Target, the UPF0758 protein CD630_11440 (MPN domain) from Clostridioides difficile: KIMNPWDIQRYYMDSLRYLKKEVFKAVLLNTKNEIISDVDVSIGTLSSSLVHPREVFKEAIRRSASKIIVMHNHPSGSVEPSREDKNITSRLIKCGEIIGIEIIDHIIIGDGLYFSFKENMII
Starting nanobody, numbered straight along the chain: EVQLVESGGGLVQAGESLRLSCAASGSLDDFLSLGWYRQPPGKQREGVAAILSNGRLKYAESVKGRFAISKANAKNTVYLQMNSLRPEDTAVYYCKVFDMDGMYWGQGTQVTVSS

Every structure and every effect described here was computed, with effects judged from modelled interfaces and none of them measured in an experiment.

## Round 1: positions 50, 52 and 58

What happens when three substitutions enter the second binding loop (CDR2) together: p.Ala50Leu, p.Leu52Arg and p.Lys58Asn? In the starting design, Ala50 packs against the target's Met121, Leu52 packs against its Ile123, and Lys58 makes only slight contact with Met121 and Ile123.

The trio is expected to help, and all three substitutions carry forward into the working design. The binder settles in a shifted pose. Leu50 now reaches Ile123 as well as Met121, Arg52 forms a salt bridge with Glu102 and hydrogen-bonds to the backbone of Ile103, and Asn58 hydrogen-bonds to the backbone of Lys118. A likely contributor is charge, since arginine can pair with an acidic residue and leucine cannot, but the round does not separate the three.

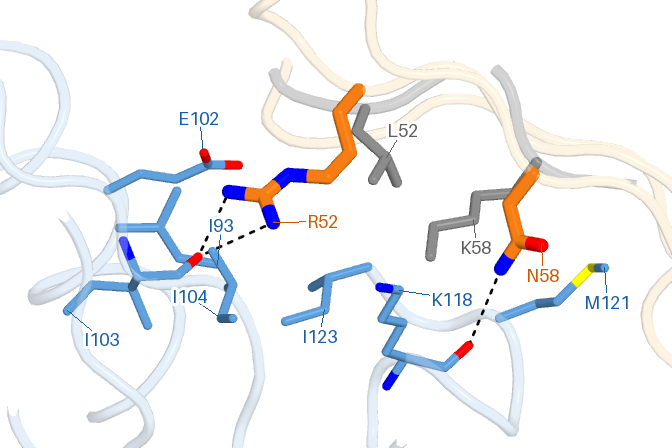
Close-up of p.Leu52Arg and p.Lys58Asn, with the old binder laid onto the new pose: old side chains gray, new ones orange, and target residues, including Glu102, Ile103, Lys118 and Ile123, blue. Throughout, dashed lines are the polar contacts of just the one model drawn; the text goes by what most predictions agree on, which may be fewer bonds.

## Round 2: position 103

Does the shape of a nonpolar side chain matter near the end of the third loop (CDR3)? The substitution is p.Met103Ile, and Met103 packs against the target's Ile122.

Predicted binding is essentially unchanged, so the working design keeps Met103. Ile103 still packs against Ile122 and also touches Lys86. One nonpolar side chain replaces another here, which probably explains why so little changes.

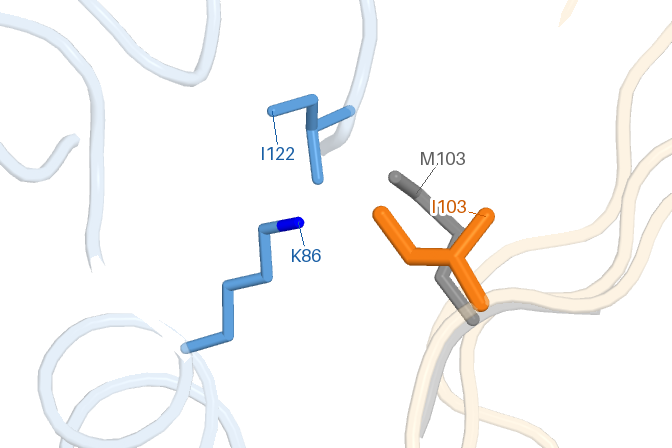
Close-up of p.Met103Ile, with the target's Lys86 and Ile122 drawn.

## Round 3: positions 30, 50 and 98

Can more polar or longer side chains serve across all three loops? The substitutions are p.Asp30Glu in the first loop (CDR1), p.Leu50Thr in CDR2 and p.Phe98His in CDR3. Asp30 forms a salt bridge with the target's Lys94, Leu50 packs against Met121 and Ile123, and Phe98 packs against Ser90, Ile122 and Ile123.

The combination is disfavored by the calculation, and the working design stays as it was. Glu30 finds no lasting partner on the target. Thr50 keeps its packing on Met121 and hydrogen-bonds to the backbone of Ile123, while His98 hydrogen-bonds to Ser90 and to the backbone of Ile122. The new polar contacts may not repay the nonpolar packing given up, though the share of each substitution is unknown.

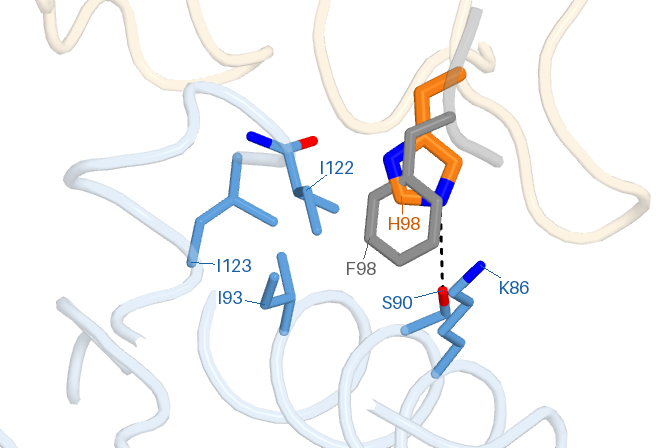
Close-up of p.Phe98His, with the target's Lys86, Ser90, Ile93, Ile122 and Ile123 drawn.

## Round 4: positions 50 and 96

What if position 50 becomes acidic while position 96 loses its charge? The substitutions are p.Leu50Glu in CDR2 and p.Lys96Val in CDR3. Leu50 packs against the target's Met121 and Ile123, and Lys96 hydrogen-bonds to the backbone of Met121 and Ile122.

The pair is much less likely to bind, by the model, and neither substitution is kept. No trustworthy pose emerges, so new contacts cannot be read. A plausible reason is that glutamate brings a negative charge to a nonpolar patch, but the loss of Lys96 could matter too.

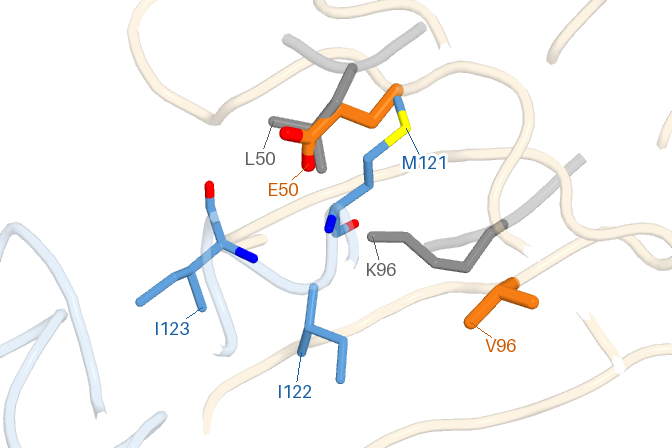
Close-up of p.Leu50Glu and p.Lys96Val, with the target's Met121, Ile122 and Ile123 drawn.

## Round 5: positions 53 and 98

Would larger side chains find more to hold? The substitutions are p.Ser53Arg in CDR2 and p.Phe98Trp in CDR3. Ser53 hydrogen-bonds to the target's Glu97, and Phe98 packs against Ser90, Ile122 and Ile123.

Predicted binding is improved, and both substitutions join the working design. Arg53 replaces the hydrogen bond with a salt bridge to Glu97, and Trp98 extends its packing to Thr89 and Ile93. Some contacts made by Leu32, Tyr37 and Lys96 disappear. The larger aromatic surface of tryptophan may help, but the gain belongs to the pair.

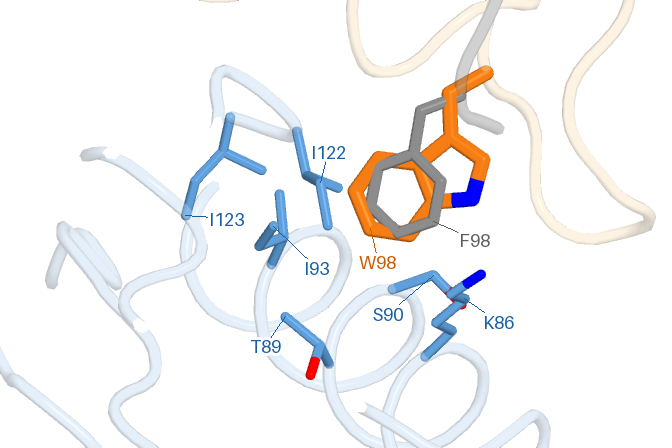
Close-up of p.Phe98Trp, with the target's Lys86, Thr89, Ser90, Ile93, Ile122 and Ile123 drawn.

## Round 6: positions 53 and 54

How much rests on the polar tip of CDR2? The substitutions are p.Arg53Ala and p.Asn54Thr. Arg53 holds its salt bridge with the target's Glu97, and Asn54 hydrogen-bonds to Glu102.

Together they are expected to hurt badly, and the working design keeps Arg53 and Asn54. The modelled complex is too uncertain to show what replaces the old contacts. Alanine carries no charge to pair with Glu97, which may be part of the reason, though the contribution of Thr54 cannot be separated.

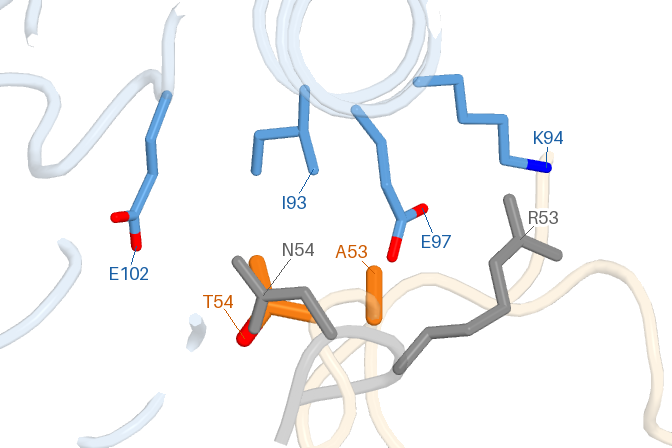
Close-up of p.Arg53Ala and p.Asn54Thr, with the target's Ile93, Lys94, Glu97 and Glu102 drawn.

## Round 7: position 54

Is a polar residue needed at position 54 at all? Here p.Asn54Leu stands alone, replacing the asparagine that hydrogen-bonds to the target's Glu102.

The substitution is favored by the calculation, and Leu54 enters the working design. It gives up the hydrogen bond and packs against Glu97 instead. Elsewhere, Leu32 regains packing on Ile93, and Arg56 packs on Ile104. The added nonpolar contact may outweigh the lost hydrogen bond.

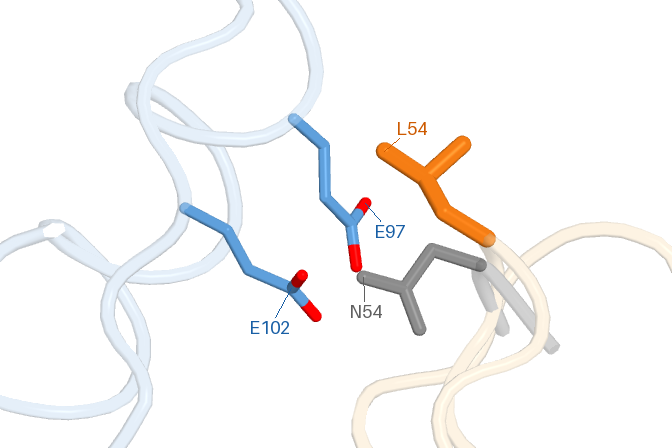
Close-up of p.Asn54Leu, with the target's Glu97 and Glu102 drawn.

## Round 8: position 50

Can a much smaller nonpolar side chain do the work of Leu50? The single substitution is p.Leu50Ala. Leu50 packs against the target's Met121, Ile122 and Ile123.

By the model, the variant is far less likely to bind, and Leu50 stays. Ala50 keeps only a light touch on Met121 and Ile123. Tyr37 gains a hydrogen bond to the backbone of Asn120, while Arg56 no longer packs on Ile104. Lost packing may contribute, but the contacts do not clearly account for so large a drop.

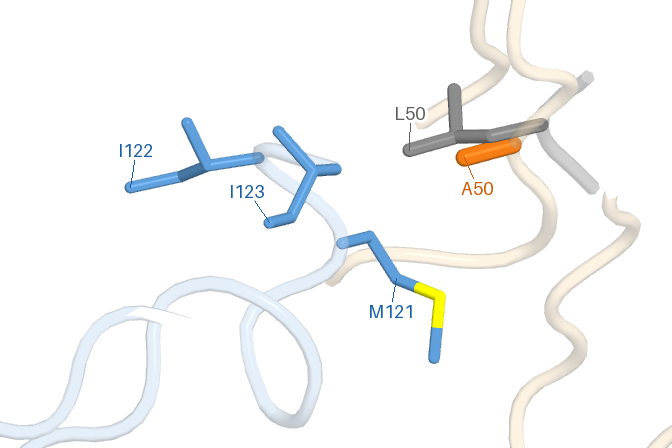
Close-up of p.Leu50Ala, with the target's Met121, Ile122 and Ile123 drawn.

## Round 9: positions 52, 54 and 58

What follows when three CDR2 positions change at once, through p.Arg52Leu, p.Leu54Asn and p.Asn58Lys? Arg52 has its salt bridge with the target's Glu102 and a hydrogen bond to the backbone of Ile103. Leu54 packs against Glu97. Asn58 hydrogen-bonds to the backbone of Lys118 and Ile123.

Predicted binding is sharply reduced, so the working design does not change. The model offers no dependable pose to interpret. Losing the positive charge opposite Glu102 is a reasonable suspect, but any of the three could share the blame.

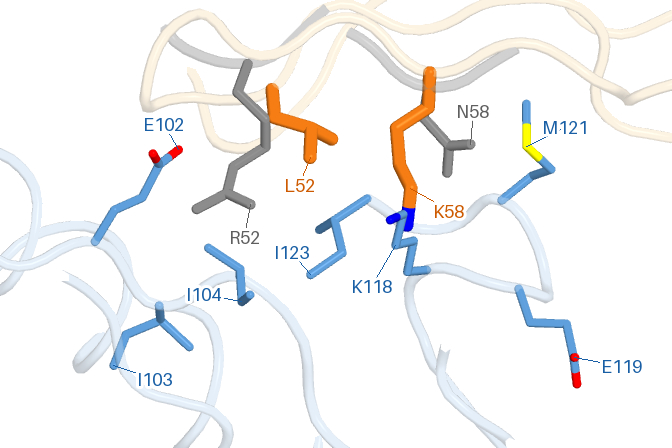
Close-up of p.Arg52Leu and p.Asn58Lys, with the variant laid onto the earlier design's pose and target residues including Glu102, Ile103, Lys118 and Ile123 drawn.

## Round 10: positions 31, 33 and 58

Do CDR1 and the far side of CDR2 accept new chemistry together? The substitutions are p.Phe31Tyr, p.Ser33Ile and p.Asn58Glu. Phe31 uses its own backbone to hydrogen-bond to the target's Lys94. Ser33 hydrogen-bonds to the backbone of Ile122, and Asn58 to the backbone of Lys118 and Ile123.

This set is strongly disfavored by the calculation, and none of it is retained. Its pose is not reliable enough to reveal new contacts. Isoleucine cannot make the side-chain hydrogen bond that serine makes, which may matter, but the round does not single out a cause.

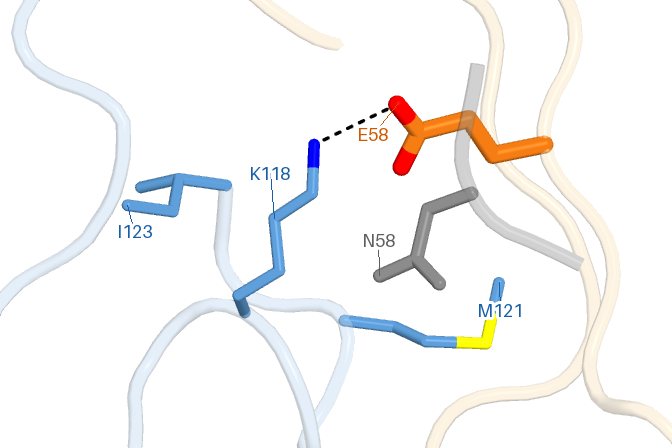
Close-up of p.Asn58Glu, with the target's Lys118, Met121 and Ile123 drawn.

## Round 11: positions 31, 32 and 59

What do gentler changes do around the same loops? The substitutions are p.Phe31Tyr, p.Leu32Val and p.Tyr59Phe. Phe31 makes its backbone hydrogen bond to the target's Lys94, Leu32 packs against Ser90, Ile93 and Lys94, and Tyr59 only grazes Met121.

Predicted binding barely moves, and the working design is left alone. Tyr31 makes no lasting contact, Val32 still packs on Ile93 and Lys94, and Phe59 grazes Met121 just as tyrosine did. Asp99 now pairs with Lys94 and hydrogen-bonds to Ser90, while Trp98 loses its packing on Ile93. These gains and losses may roughly cancel.

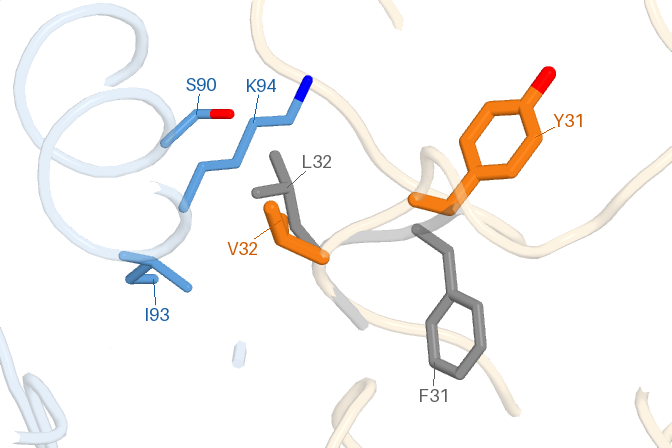
Close-up of p.Leu32Val and p.Phe31Tyr, with the target's Ser90, Ile93 and Lys94 drawn.

## Round 12: positions 50 and 101

Does p.Leu50Ala fare the same when p.Asp101Glu in CDR3 comes with it? Leu50 packs against the target's Met121, Ile122 and Ile123, while Asp101 has no lasting contact with the target.

This time the calculation sees almost no difference from the working design, which keeps Leu50 and Asp101. Ala50 again only brushes Met121 and Ile123, and Glu101 touches nothing steadily. Tyr37 gains hydrogen bonds to the backbone of Asn120 and Ile122. The contacts do not explain why this pair holds level when p.Leu50Ala alone fell so far, so the prediction for alanine here deserves caution.

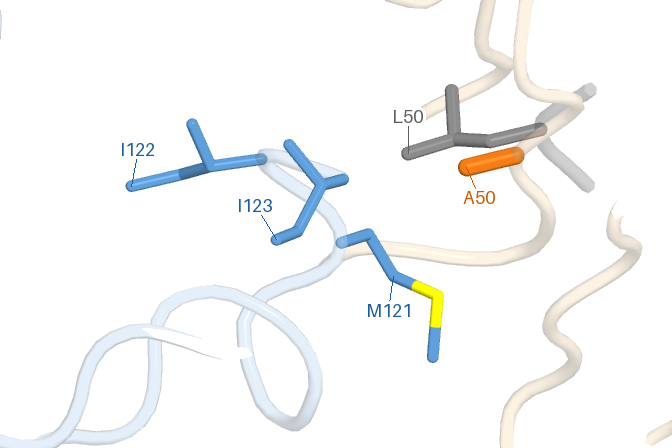
Close-up of p.Leu50Ala, with the target's Met121, Ile122 and Ile123 drawn.

## Round 13: positions 32 and 54

Can an aromatic ring and another positive charge replace leucines? The substitutions are p.Leu32Tyr in CDR1 and p.Leu54Arg in CDR2. Leu32 packs against the target's Ser90, Ile93 and Lys94, and Leu54 packs against Glu97.

The pair is expected to hurt severely, and both leucines remain. No pose is firm enough to describe. Tyrosine may be too bulky for the space leucine fills, but charge alone would not predict trouble for arginine near Glu97, and the two effects cannot be told apart.

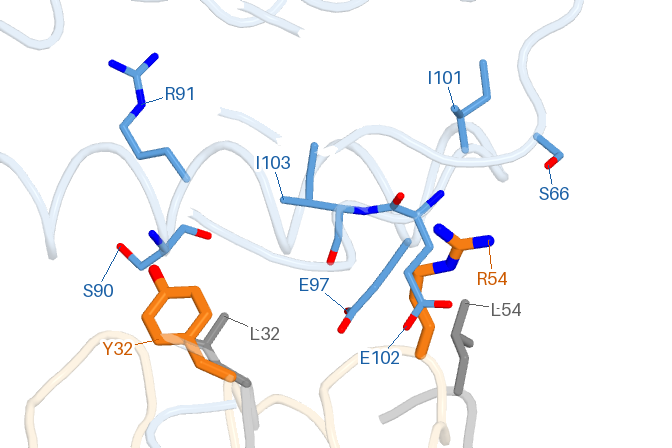
Close-up of p.Leu32Tyr and p.Leu54Arg, with the variant laid onto the earlier design's pose and target residues including Ser90, Glu97 and Glu102 drawn.

## Round 14: positions 52 and 58

What if p.Arg52Leu and p.Asn58Lys are made while Leu54 stays in place? Arg52 pairs with the target's Glu102 and hydrogen-bonds to the backbone of Ile103, and Asn58 hydrogen-bonds to the backbone of Lys118 and Ile123.

Predicted binding is again much reduced, and the working design stands. The interface cannot be modelled with confidence. Leucine's lack of charge opposite Glu102 remains a likely factor. The result shows that this pair is enough for a large predicted loss without any change at Leu54, but not which member matters more.

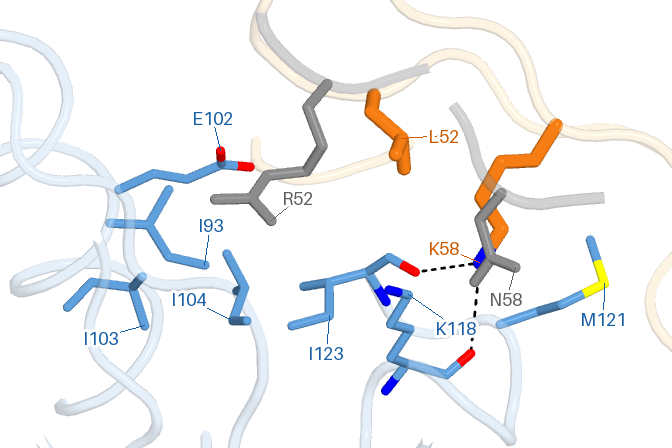
Close-up of p.Arg52Leu and p.Asn58Lys, with target residues including Glu102, Ile103, Lys118 and Ile123 drawn.

## Round 15: positions 31, 56 and 98

How does the design respond to one change in each loop: p.Phe31Asp, p.Arg56Thr and p.Trp98Phe? Phe31 makes its backbone hydrogen bond to the target's Lys94. Arg56 forms a salt bridge with Glu102 and packs on Ile104. Trp98 packs against Thr89, Ser90, Ile93, Phe117, Ile122 and Ile123.

The trio is far less likely to bind, by the model, and is set aside. Its predicted pose is too unsure to read. Threonine cannot replace arginine's charge near Glu102, which may contribute, but the three changes remain entangled.

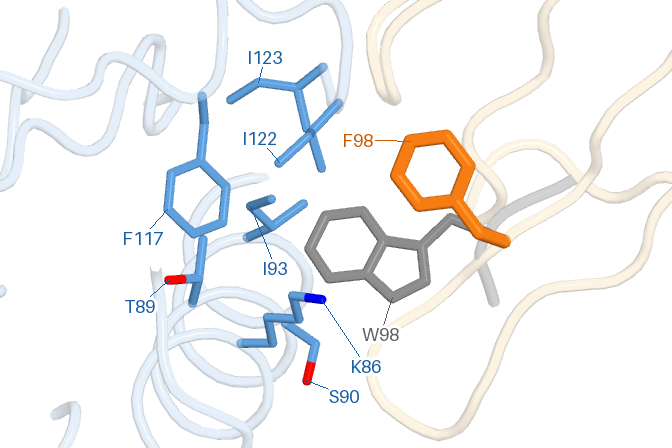
Close-up of p.Trp98Phe, with the variant laid onto the earlier design's pose and target residues including Thr89, Ser90, Ile93, Phe117 and Ile122 drawn.

## Round 16: position 50

What does a short acidic side chain do at position 50? The only substitution is p.Leu50Asp, replacing the leucine that packs against the target's Met121, Ile122 and Ile123.

It is heavily disfavored by the calculation, and Leu50 is kept. No credible pose shows where Asp50 would go. A negative charge is probably poorly suited to this nonpolar surface, and here no other substitution shares the blame.

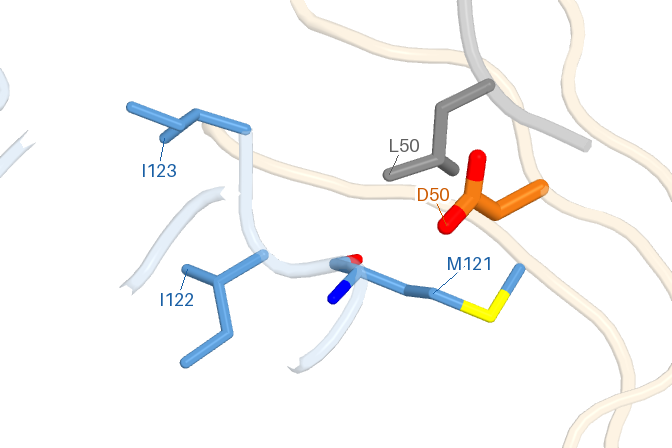
Close-up of p.Leu50Asp, with the target's Met121, Ile122 and Ile123 drawn.

## What this target wants from a binder

The best design overall is the working design as it stood after p.Asn54Leu, and its predicted binding is far better than the starting design's: EVQLVESGGGLVQAGESLRLSCAASGSLDDFLSLGWYRQPPGKQREGVALIRRLGRLNYAESVKGRFAISKANAKNTVYLQMNSLRPEDTAVYYCKVWDMDGMYWGQGTQVTVSS

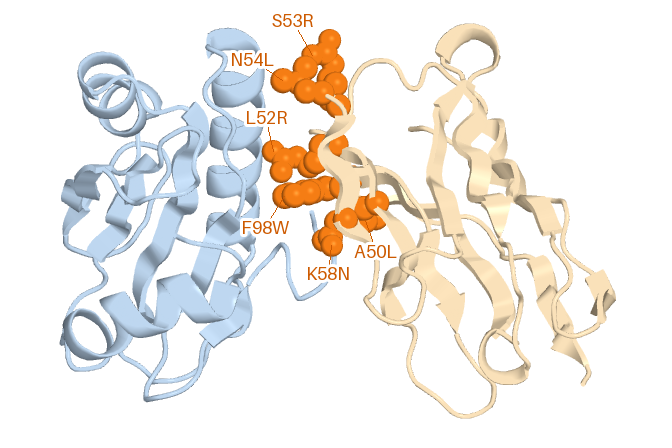
The whole final complex, with the target pale blue, the binder pale orange, and the side chains that differ from the start shown as orange spheres.

The predictions favor a binder that joins nonpolar packing to well-placed positive charge. At position 50, leucine suits the target's Met121, Ile122 and Ile123. Aspartate alone is strongly disfavored, glutamate fails in a pair, and alanine gives conflicting results. At position 98, a large aromatic side chain looks best: tryptophan arrives with a gain shared with Arg53, while histidine and a return to phenylalanine appear only in losing combinations.

Around the target's acidic Glu97 and Glu102, the predictions favor arginine at positions 52, 53 and 56. Replacing any of them with an uncharged residue accompanies a large predicted loss, though always alongside other changes. Between them, leucine at 54 is better supported, because its gain over asparagine was seen alone.

Asn58 and Ser33 supply hydrogen bonds to the target's backbone and seem worth keeping, although their replacements were tested only in groups. Asp30 pairs with the target's Lys94, and lengthening it to glutamate lost that contact in a weaker combination. Leu32 appears to tolerate valine, while tyrosine there is suspect. Position 103 accepts either methionine or isoleucine. Above all, the predictions advise against placing acidic side chains at position 50 and against giving up the arginines that face Glu97 and Glu102.